Side-chain edits in a minibinder against ribosome-recycling factor

The site on Caulobacter vibrioides ribosome-recycling factor poses a problem of mixed chemistry. Tyrosine and tryptophan rings on loops lie alongside small nonpolar residues, polar groups and acidic side chains, so a binder has to cover hydrophobic surface without stranding hydrogen-bonding partners. All structures and outcomes described here come from computation, and none has been measured.

Target sequence: MAAAEKPVLSRYRDRMDKAVSALKEEFGSLRTGRASASLLDQVMVEAYGSTTPLNAVASVSVPEPRQINVSVWDRGVVVSVEKAIRASGLGLNPVVEGQNLRIPIPPLTEERRRDLQKIAGKYAEQQKIAVRNVRRDANDDLKKAEKDGAIAEDERKKMETEVQKMTDDAIKRIDEALKTKEHEIMQV

Starting binder, 68 residues: SKLLRIALHAARQNGLDLEEKIKHIVKVIRKYEGGMSEEDAYKTVIESPDASPEQKRVARRLLRRLRQ

Structure prediction before any mutation:
């Protein structure tokens, strides 16, 4: 490098924030088998001479973790909605009660539940390692900047303390995300 | 749009034009037809020839609340 430059701490914070975001994306892709109204977003129903999304003719709710409720607005469309759900390839078996359909979602096995918890824990640990690697890079850069004369010793020490605070915050956010995901897995 | 016509028709078949159904229809239109503001979605309901006078009245009321 031709000139000594003072490290910009916000760049390390951004890298740590990306690790936390990556964890949340990994958790989002981890399928839990939990009931969700979005499961039916792709279901198309024959109604009024047309193929239309189920959401356009019914209200979808999740009253319990493993049950979807579909409240069909028009009584004359109920049979079409039931047929569409059964034919969707999602493995769903609605129970028709008037204009309401109850859709049970099979529970996860205890073995699968424990596997998901292990995977979630592994994902969190991997991102903690990524955060600690950012801390190492930041401290190395700060030490080099001091050696090259870009910052004084007391400024380097102050910036290292700030890097540690950013690290602790990122680790805390990872732990909180893991707790939230573990609770979600236990409820399915 | 065809989606709006179908949703408005289905909502009328139970005899009620509740605020919740109009709010839901607006969500559906925005979800499947994209790029539309909530305000514009309510205007689309208000201007639709397929909306009943009651559905239009509810949509106008909801639009006024949104603008406050």
């Amino acid at each position: 490098m031709a000139a000594a430059e003072k490290p910009v701490l916000s760049r390390y914070r951004d890298r740590m924030d990306k690790a936390v975001s990556a964890l949340k994306e990994e958790f989002g892709s981890l399928r839990t088998g939990r009931a969700s109204a979005s499961l039916l977003d792709q279901v198309m129903v024959e109604a009024y001479g047309s193929t239309t999304p189920l959401n356009a003719v019914a209200s979808v709710s999740v009253p319990e973790p493993r049950q979807i409720n579909v409240s069909v607005w028009d009584r004359g469309v109920v049979v079409s909605v039931e047929k569409a759900i059964r034919a969707s390839g999602l493995g769903l078996n609605p129970v028709v009660e008037g204009q309401n359909l109850r859709i049970p979602i099979p529970p996860l096995t205890e073995e699968r539940r424990r596997d998901l918890q292990k995977i979630a824990g592994k994902y969190a640990e991997q991102q903690k390692i990524a955060v600690r690697n950012v801390r190492r890079d930041a401290n190395d850069d700060l030490k080099k900047a001091e050696k090259d004369g870009a910052i004084a010793e007391d400024e380097r020490k102050k910036m290292e303390t700030e890097v540690q605070k950013m690290t602790d915050d990122a680790i805390k956010r990872i732990d909180e995300a893991l707790k939230t995901k573990e609770h979600e897995i236990m409820q399915v | 749009s065809k989606l709006l016509r179908i949703a408005l028709h289905a909502a009328r078949q139970n005899g009620l034009d509740l605020e919740e159904k109009i709010k839901h229809i607006v969500k559906v239109i925005r979800k499947y037809e994209g790029g539309m503001s909530e305000e514009d979605a309510y205007k689309t309901v208000i201007e639709s020839p397929d909306a009943s006078p009651e559905q239009k009245r509810v949509a106008r009321r909801l639009l006024r609340r949104l603008r406050q």

The binder meets the site through its first two helices. Each trial edits the current lead, initially the starting design, and is compared with it.

Trial 1. Ala7Ile/Ala10Lys alters helix 1, where Ala7 rests on target Ala56 and Ala10 on target Tyr48, Val57 and Trp73. Predicted affinity falls sharply. No reliable binding mode emerges. Both side chains grow, and a long, charged lysine probably suits the hydrophobic spot at position 10 poorly.

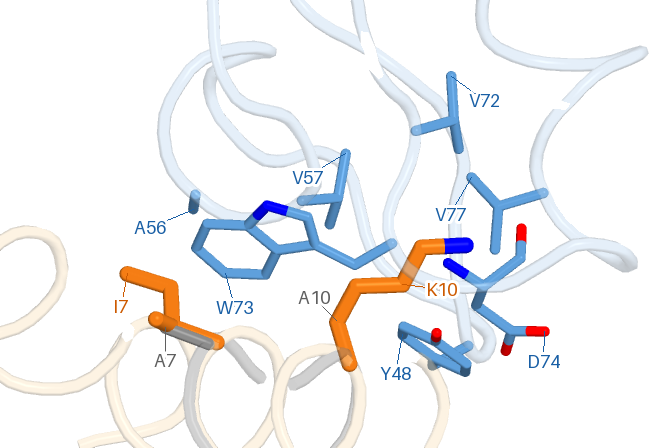
Ala7Ile/Ala10Lys overlaid on the earlier pose near target Tyr48, Ala56, Val57 and Trp73, with old side chains gray, new ones orange and target residues blue. In every panel, a dashed line is a polar contact in that particular model; a bond that most other predictions lack is treated as absent in the text.

Trial 2. Ala11Trp/Asn14Ile/Ile25Val/Val28Ile changes Ala11 and Ile25, which contact target Trp73, Asn14, which grazes it, and Val28, which lies against target Asn55 and Ala56. The calculation strongly disfavors the variant. Its placement is uncertain, and crowding by the large tryptophan is one possible cause.

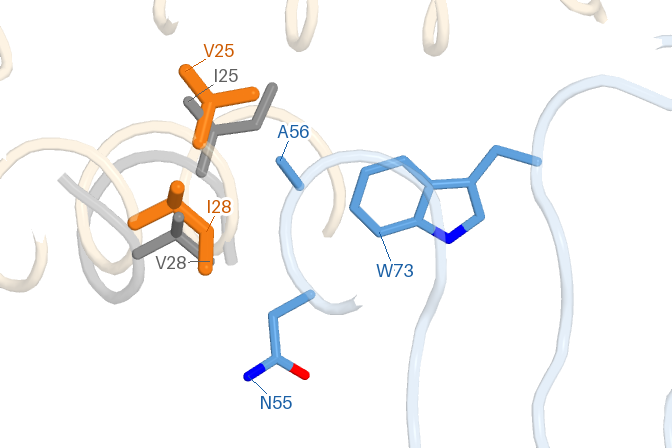
Ile25Val and Val28Ile with target Asn55, Ala56 and Trp73.

Trial 3. Ala7Gly/Ala11Glu/Val28Thr/Tyr32His replaces residues touching target Ala56, Trp73 and Asn55. Among them, Tyr32 lies against target Pro53 and hydrogen-bonds to Asn55 and the Asp41 backbone. The variant is expected to be a much weaker binder. It cannot be docked with confidence, plausibly because the edits remove nonpolar surface and histidine lacks tyrosine's reach.

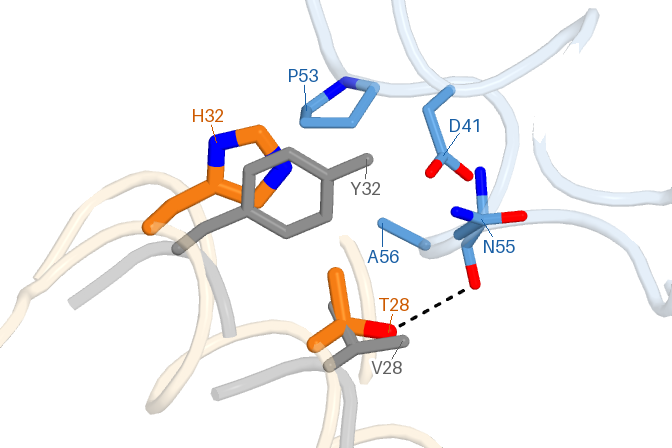
Val28Thr and Tyr32His with target Asp41, Pro53, Asn55 and Ala56.

Trial 4. Leu3Val/Tyr32Ile edits two residues that meet target Pro53, with Tyr32 also bonding to Asp41 and Asn55. Predicted affinity decreases. The model settles on no clear arrangement. Both replacements are shorter, and isoleucine has no hydroxyl, so packing and hydrogen bonding may both suffer.

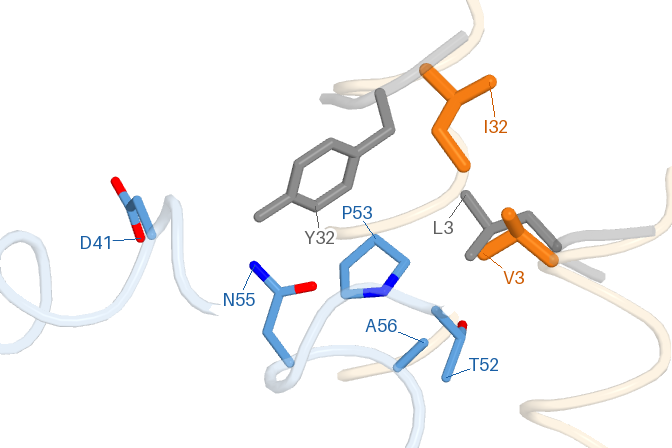
Leu3Val/Tyr32Ile around target Asp41, Pro53 and Asn55.

Trial 5. Lys2Glu/Gln13Phe changes helix 1, where Lys2 hydrogen-bonds to target Ser50 and Gln13 contacts target Asp74. Predicted affinity rises, and the variant becomes the current lead. Glu2 keeps the bond to Ser50 and also packs against it, while Phe13 touches both Trp73 and Asp74. Binder Asn14 moves into contact with Trp73, Lys21 and Ile25 leave it, and Ala7 loosens from target Ala56. An aromatic ring against the tryptophan is a plausible source of the gain, although Glu2 may contribute.

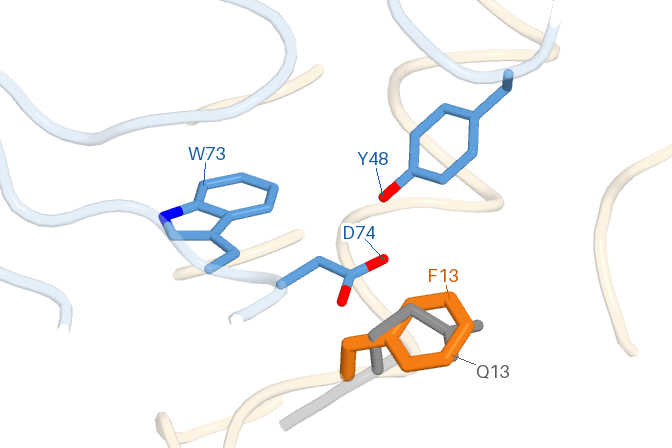
Gln13Phe with target Tyr48, Trp73 and Asp74.

Trial 6. Leu16Met/Leu18Pro/Val26Ala alters a loop residue and two in helix 2, none in steady contact with the target. The calculation favors the variant, which takes over as the current lead. The new residues make no steady contact either, so the interface does not explain the result. Proline near the start of helix 2 might help set the local backbone shape.

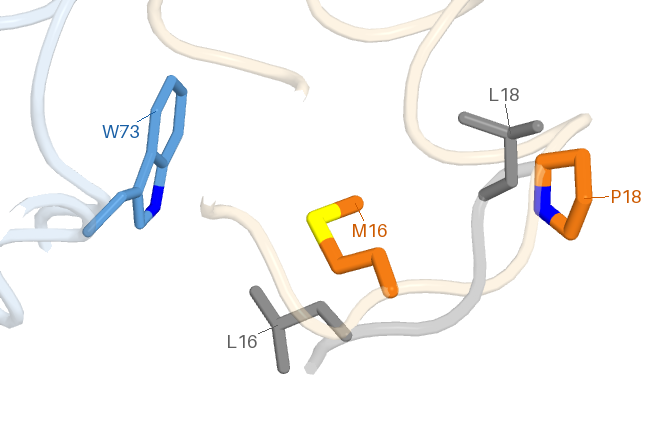
Leu16Met and Leu18Pro shown with target Trp73.

Trial 7. Leu3Lys/Ala7Ser/Phe13Tyr/Tyr32His edits Leu3 on target Pro53, Ala7 at the edge of target Ala56, Phe13 on target Trp73 and Asp74, and the hydrogen-bonding Tyr32. A much weaker binder is expected. No dependable complex is modelled. Added polarity at nonpolar contacts could be responsible, as could the loss of Tyr32.

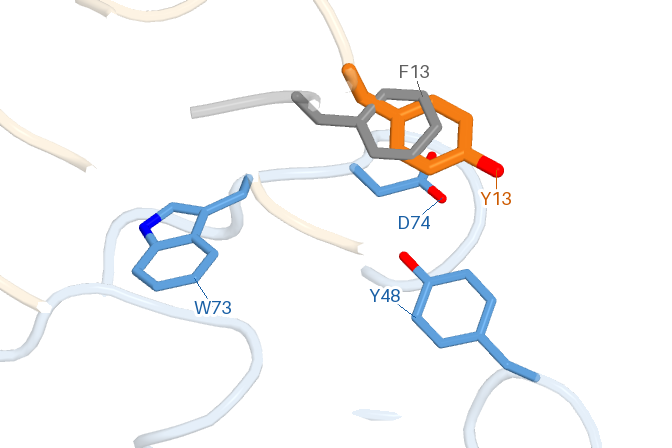
Phe13Tyr with target Tyr48, Trp73 and Asp74.

Trial 8. Ala7Val/His9Val/Phe13Leu changes Ala7, which only brushes target Ala56, His9 on target Tyr48, and Phe13 on target Trp73 and Asp74. Predicted affinity falls. Val7 reaches Ala56 and Trp73, Leu13 keeps the partners of Phe13, and binder Ala10 and Ala11 gain contact with Tyr48 and Trp73, respectively. However, Val9 loses Tyr48, and binder Tyr32 no longer packs against Asn55. The added contacts apparently do not compensate, perhaps because rings suit this aromatic surface better or because valine favors helices less.

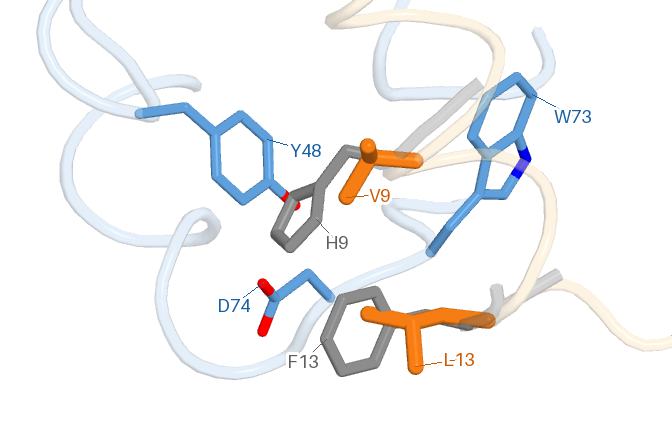
His9Val and Phe13Leu with target Tyr48, Trp73 and Asp74.

Trial 9. Asn14Ser/Lys23Glu/Ile25Val/Thr44Ser edits loop residue Asn14, which contacts target Trp73, and three helical residues with no steady target contact. Predicted affinity increases, and all four edits pass into the current lead. Ser14 stays against Trp73, binder Met16 now joins it, and binder Ala10 gains contact with target Tyr48. The smaller serine may let the loop settle around the tryptophan, but its effect cannot be separated from the others.

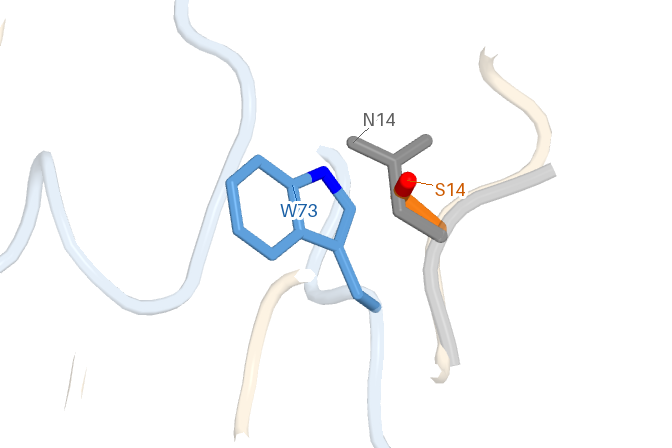
Asn14Ser beside target Trp73.

Trial 10. Leu3Phe/Ile6Trp/Ser14Arg/Tyr32Phe replaces Leu3 on target Pro53, Ile6 on target Tyr48, Ser50 and Thr52, Ser14 on target Trp73, and Tyr32, which bonds to target Asp41 and Asn55. The variant is heavily disfavored by the calculation. Its position on the target is unresolved. Three side chains become bulkier and may not fit, while Phe32 keeps the ring but lacks the hydrogen-bonding hydroxyl.

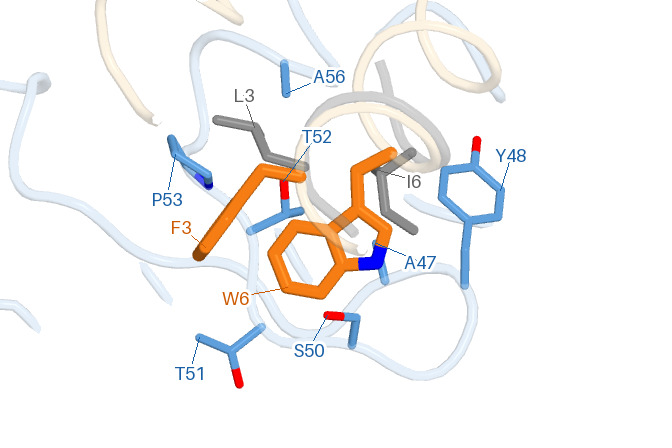
Leu3Phe and Ile6Trp overlaid on the earlier pose near target Tyr48, Ser50, Thr52 and Pro53.

Trial 11. Arg5Lys/His9Arg/Tyr32Asn changes Arg5, which skims target Tyr48, His9, which rests on it, and Tyr32, which spans target Asp41, Pro53 and Asn55. Predicted affinity decreases steeply. Lys5 has no steady contact, and Arg9 retains Tyr48. Asn32 touches only Pro53, and the hydrogen bonds to Asp41 and Asn55 are gone. Their loss is the likeliest explanation, since asparagine, though polar, is much shorter than tyrosine.

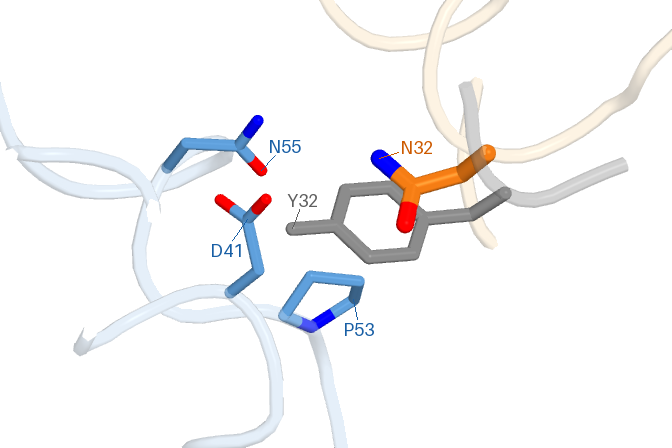
Tyr32Asn with target Asp41, Pro53 and Asn55.

Trial 12. Glu2Leu/Ala10Leu/Ala11Glu/Phe13Val edits Glu2 on target Ser50, Ala10 among target Tyr48, Val57 and Trp73, Ala11 at the fringe of Trp73, and Phe13 on Trp73 and Asp74. This variant is expected to be a far weaker binder. The prediction offers no trustworthy complex. Leucine may overfill position 10, and valine offers the tryptophan less surface than phenylalanine does.

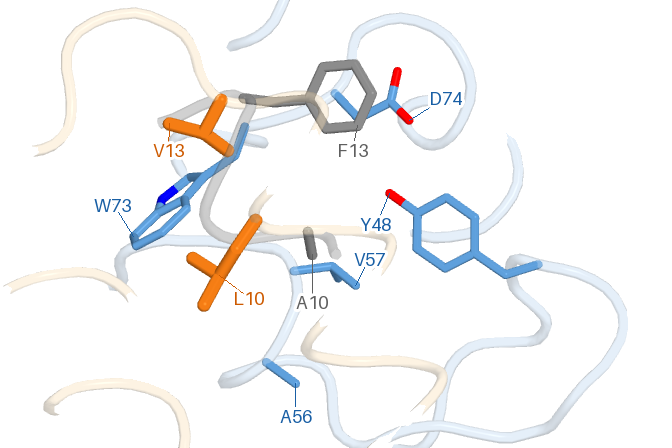
Ala10Leu and Phe13Val with target Tyr48, Val57, Trp73 and Asp74.

Trial 13. His9Arg/Phe13Tyr/Met16Arg/Val28Phe replaces His9 on target Tyr48, Phe13 and Met16 on target Trp73, and Val28 on target Asn55 and Ala56. Predicted affinity falls by a wide margin. Arg9 keeps Tyr48, and Phe28 extends to Pro53 as binder Leu3 loses it. Tyr13 touches only Asp74, and Arg16 merely grazes target Ser71. Binder Ser14 also leaves Trp73, although Ala11 gains it. The tryptophan thus loses much of its cover, a likely cost, and Phe28 may displace Leu3.

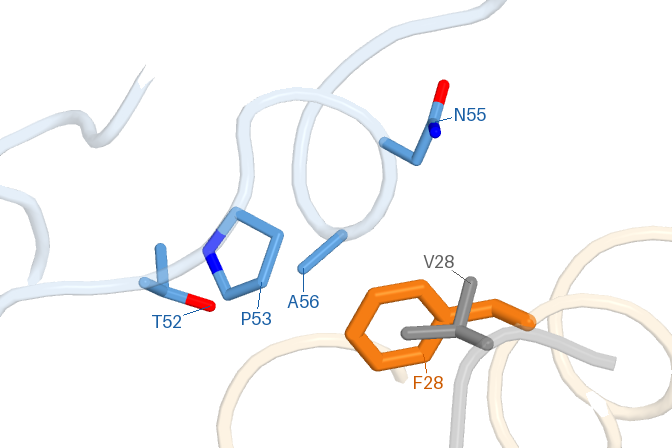
Val28Phe with target Thr52, Pro53, Asn55 and Ala56.

Trial 14. Ala7Ser/His24Phe/Val28Leu/Tyr32Gln edits Ala7 and Val28 near target Ala56, the hydrogen-bonding Tyr32, and His24, which contacts target Trp73 and bonds to the Asn55 backbone. The calculation disfavors it strongly. No bound geometry is well supported. Phenylalanine cannot make the histidine's hydrogen bond and glutamine lacks the tyrosine's ring, so helix 2 probably loses its anchoring.

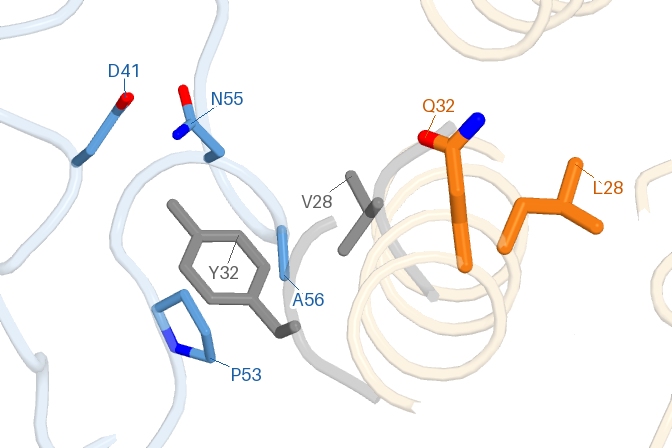
Val28Leu and Tyr32Gln overlaid on the earlier pose near target Asp41, Pro53, Asn55 and Ala56.

Trial 15. Ala10Phe/Met16Ile changes Ala10, set among target Tyr48, Val57 and Trp73, and Met16, which lies on Trp73. Predicted affinity decreases greatly. Phe10 keeps the alanine's partners and adds target Ala47, Asp74 and Val77. Yet Ile16 loses Trp73, binder Glu2 loses Ser50, and binder Ile6 loses Tyr48 and Ser50. The large ring appears to lever the start of helix 1 off the target, so more contact at one position need not help the whole.

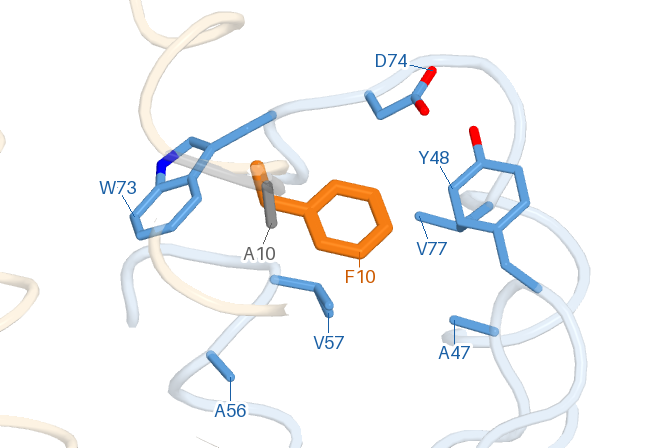
Ala10Phe with target Ala47, Tyr48, Val57, Trp73, Asp74 and Val77.

The best design overall comes from trial 9 and also carries the edits of trials 5 and 6. It has a confidently modelled interface and is expected to be a much stronger binder than the starting design.

Final sequence: SELLRIALHAARFSGMDPEEKIEHVAKVIRKYEGGMSEEDAYKSVIESPDASPEQKRVARRLLRRLRQ

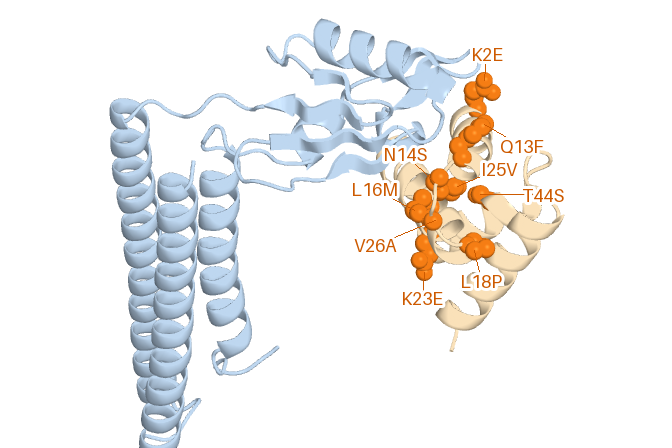
The final complex, with the target pale blue, the binder pale orange and side chains that differ from the start as orange spheres.

Because every trial combines edits, the preferences of single positions remain inferences. On helix 1, the predictions favor a small Ala10 among target Tyr48, Val57 and Trp73, medium aliphatic Leu3 and Ile6 along target Pro53 and Thr52, His9 against target Tyr48, and Glu2 beside target Ser50. Target Trp73 is best covered by aromatic Phe13, with small Ser14 and flexible Met16 from the loop. On helix 2, they favor His24 bonding to the target's Asn55 backbone, compact Val28 over target Ala56, Lys31 in a salt bridge with target Asp41, and Tyr32, which combines a ring for target Pro53 with hydrogen bonds to Asp41 and Asn55. The predictions argue against enlarging position 10, replacing Val28 or Tyr32, and putting charged side chains in place of the small or nonpolar ones around Trp73.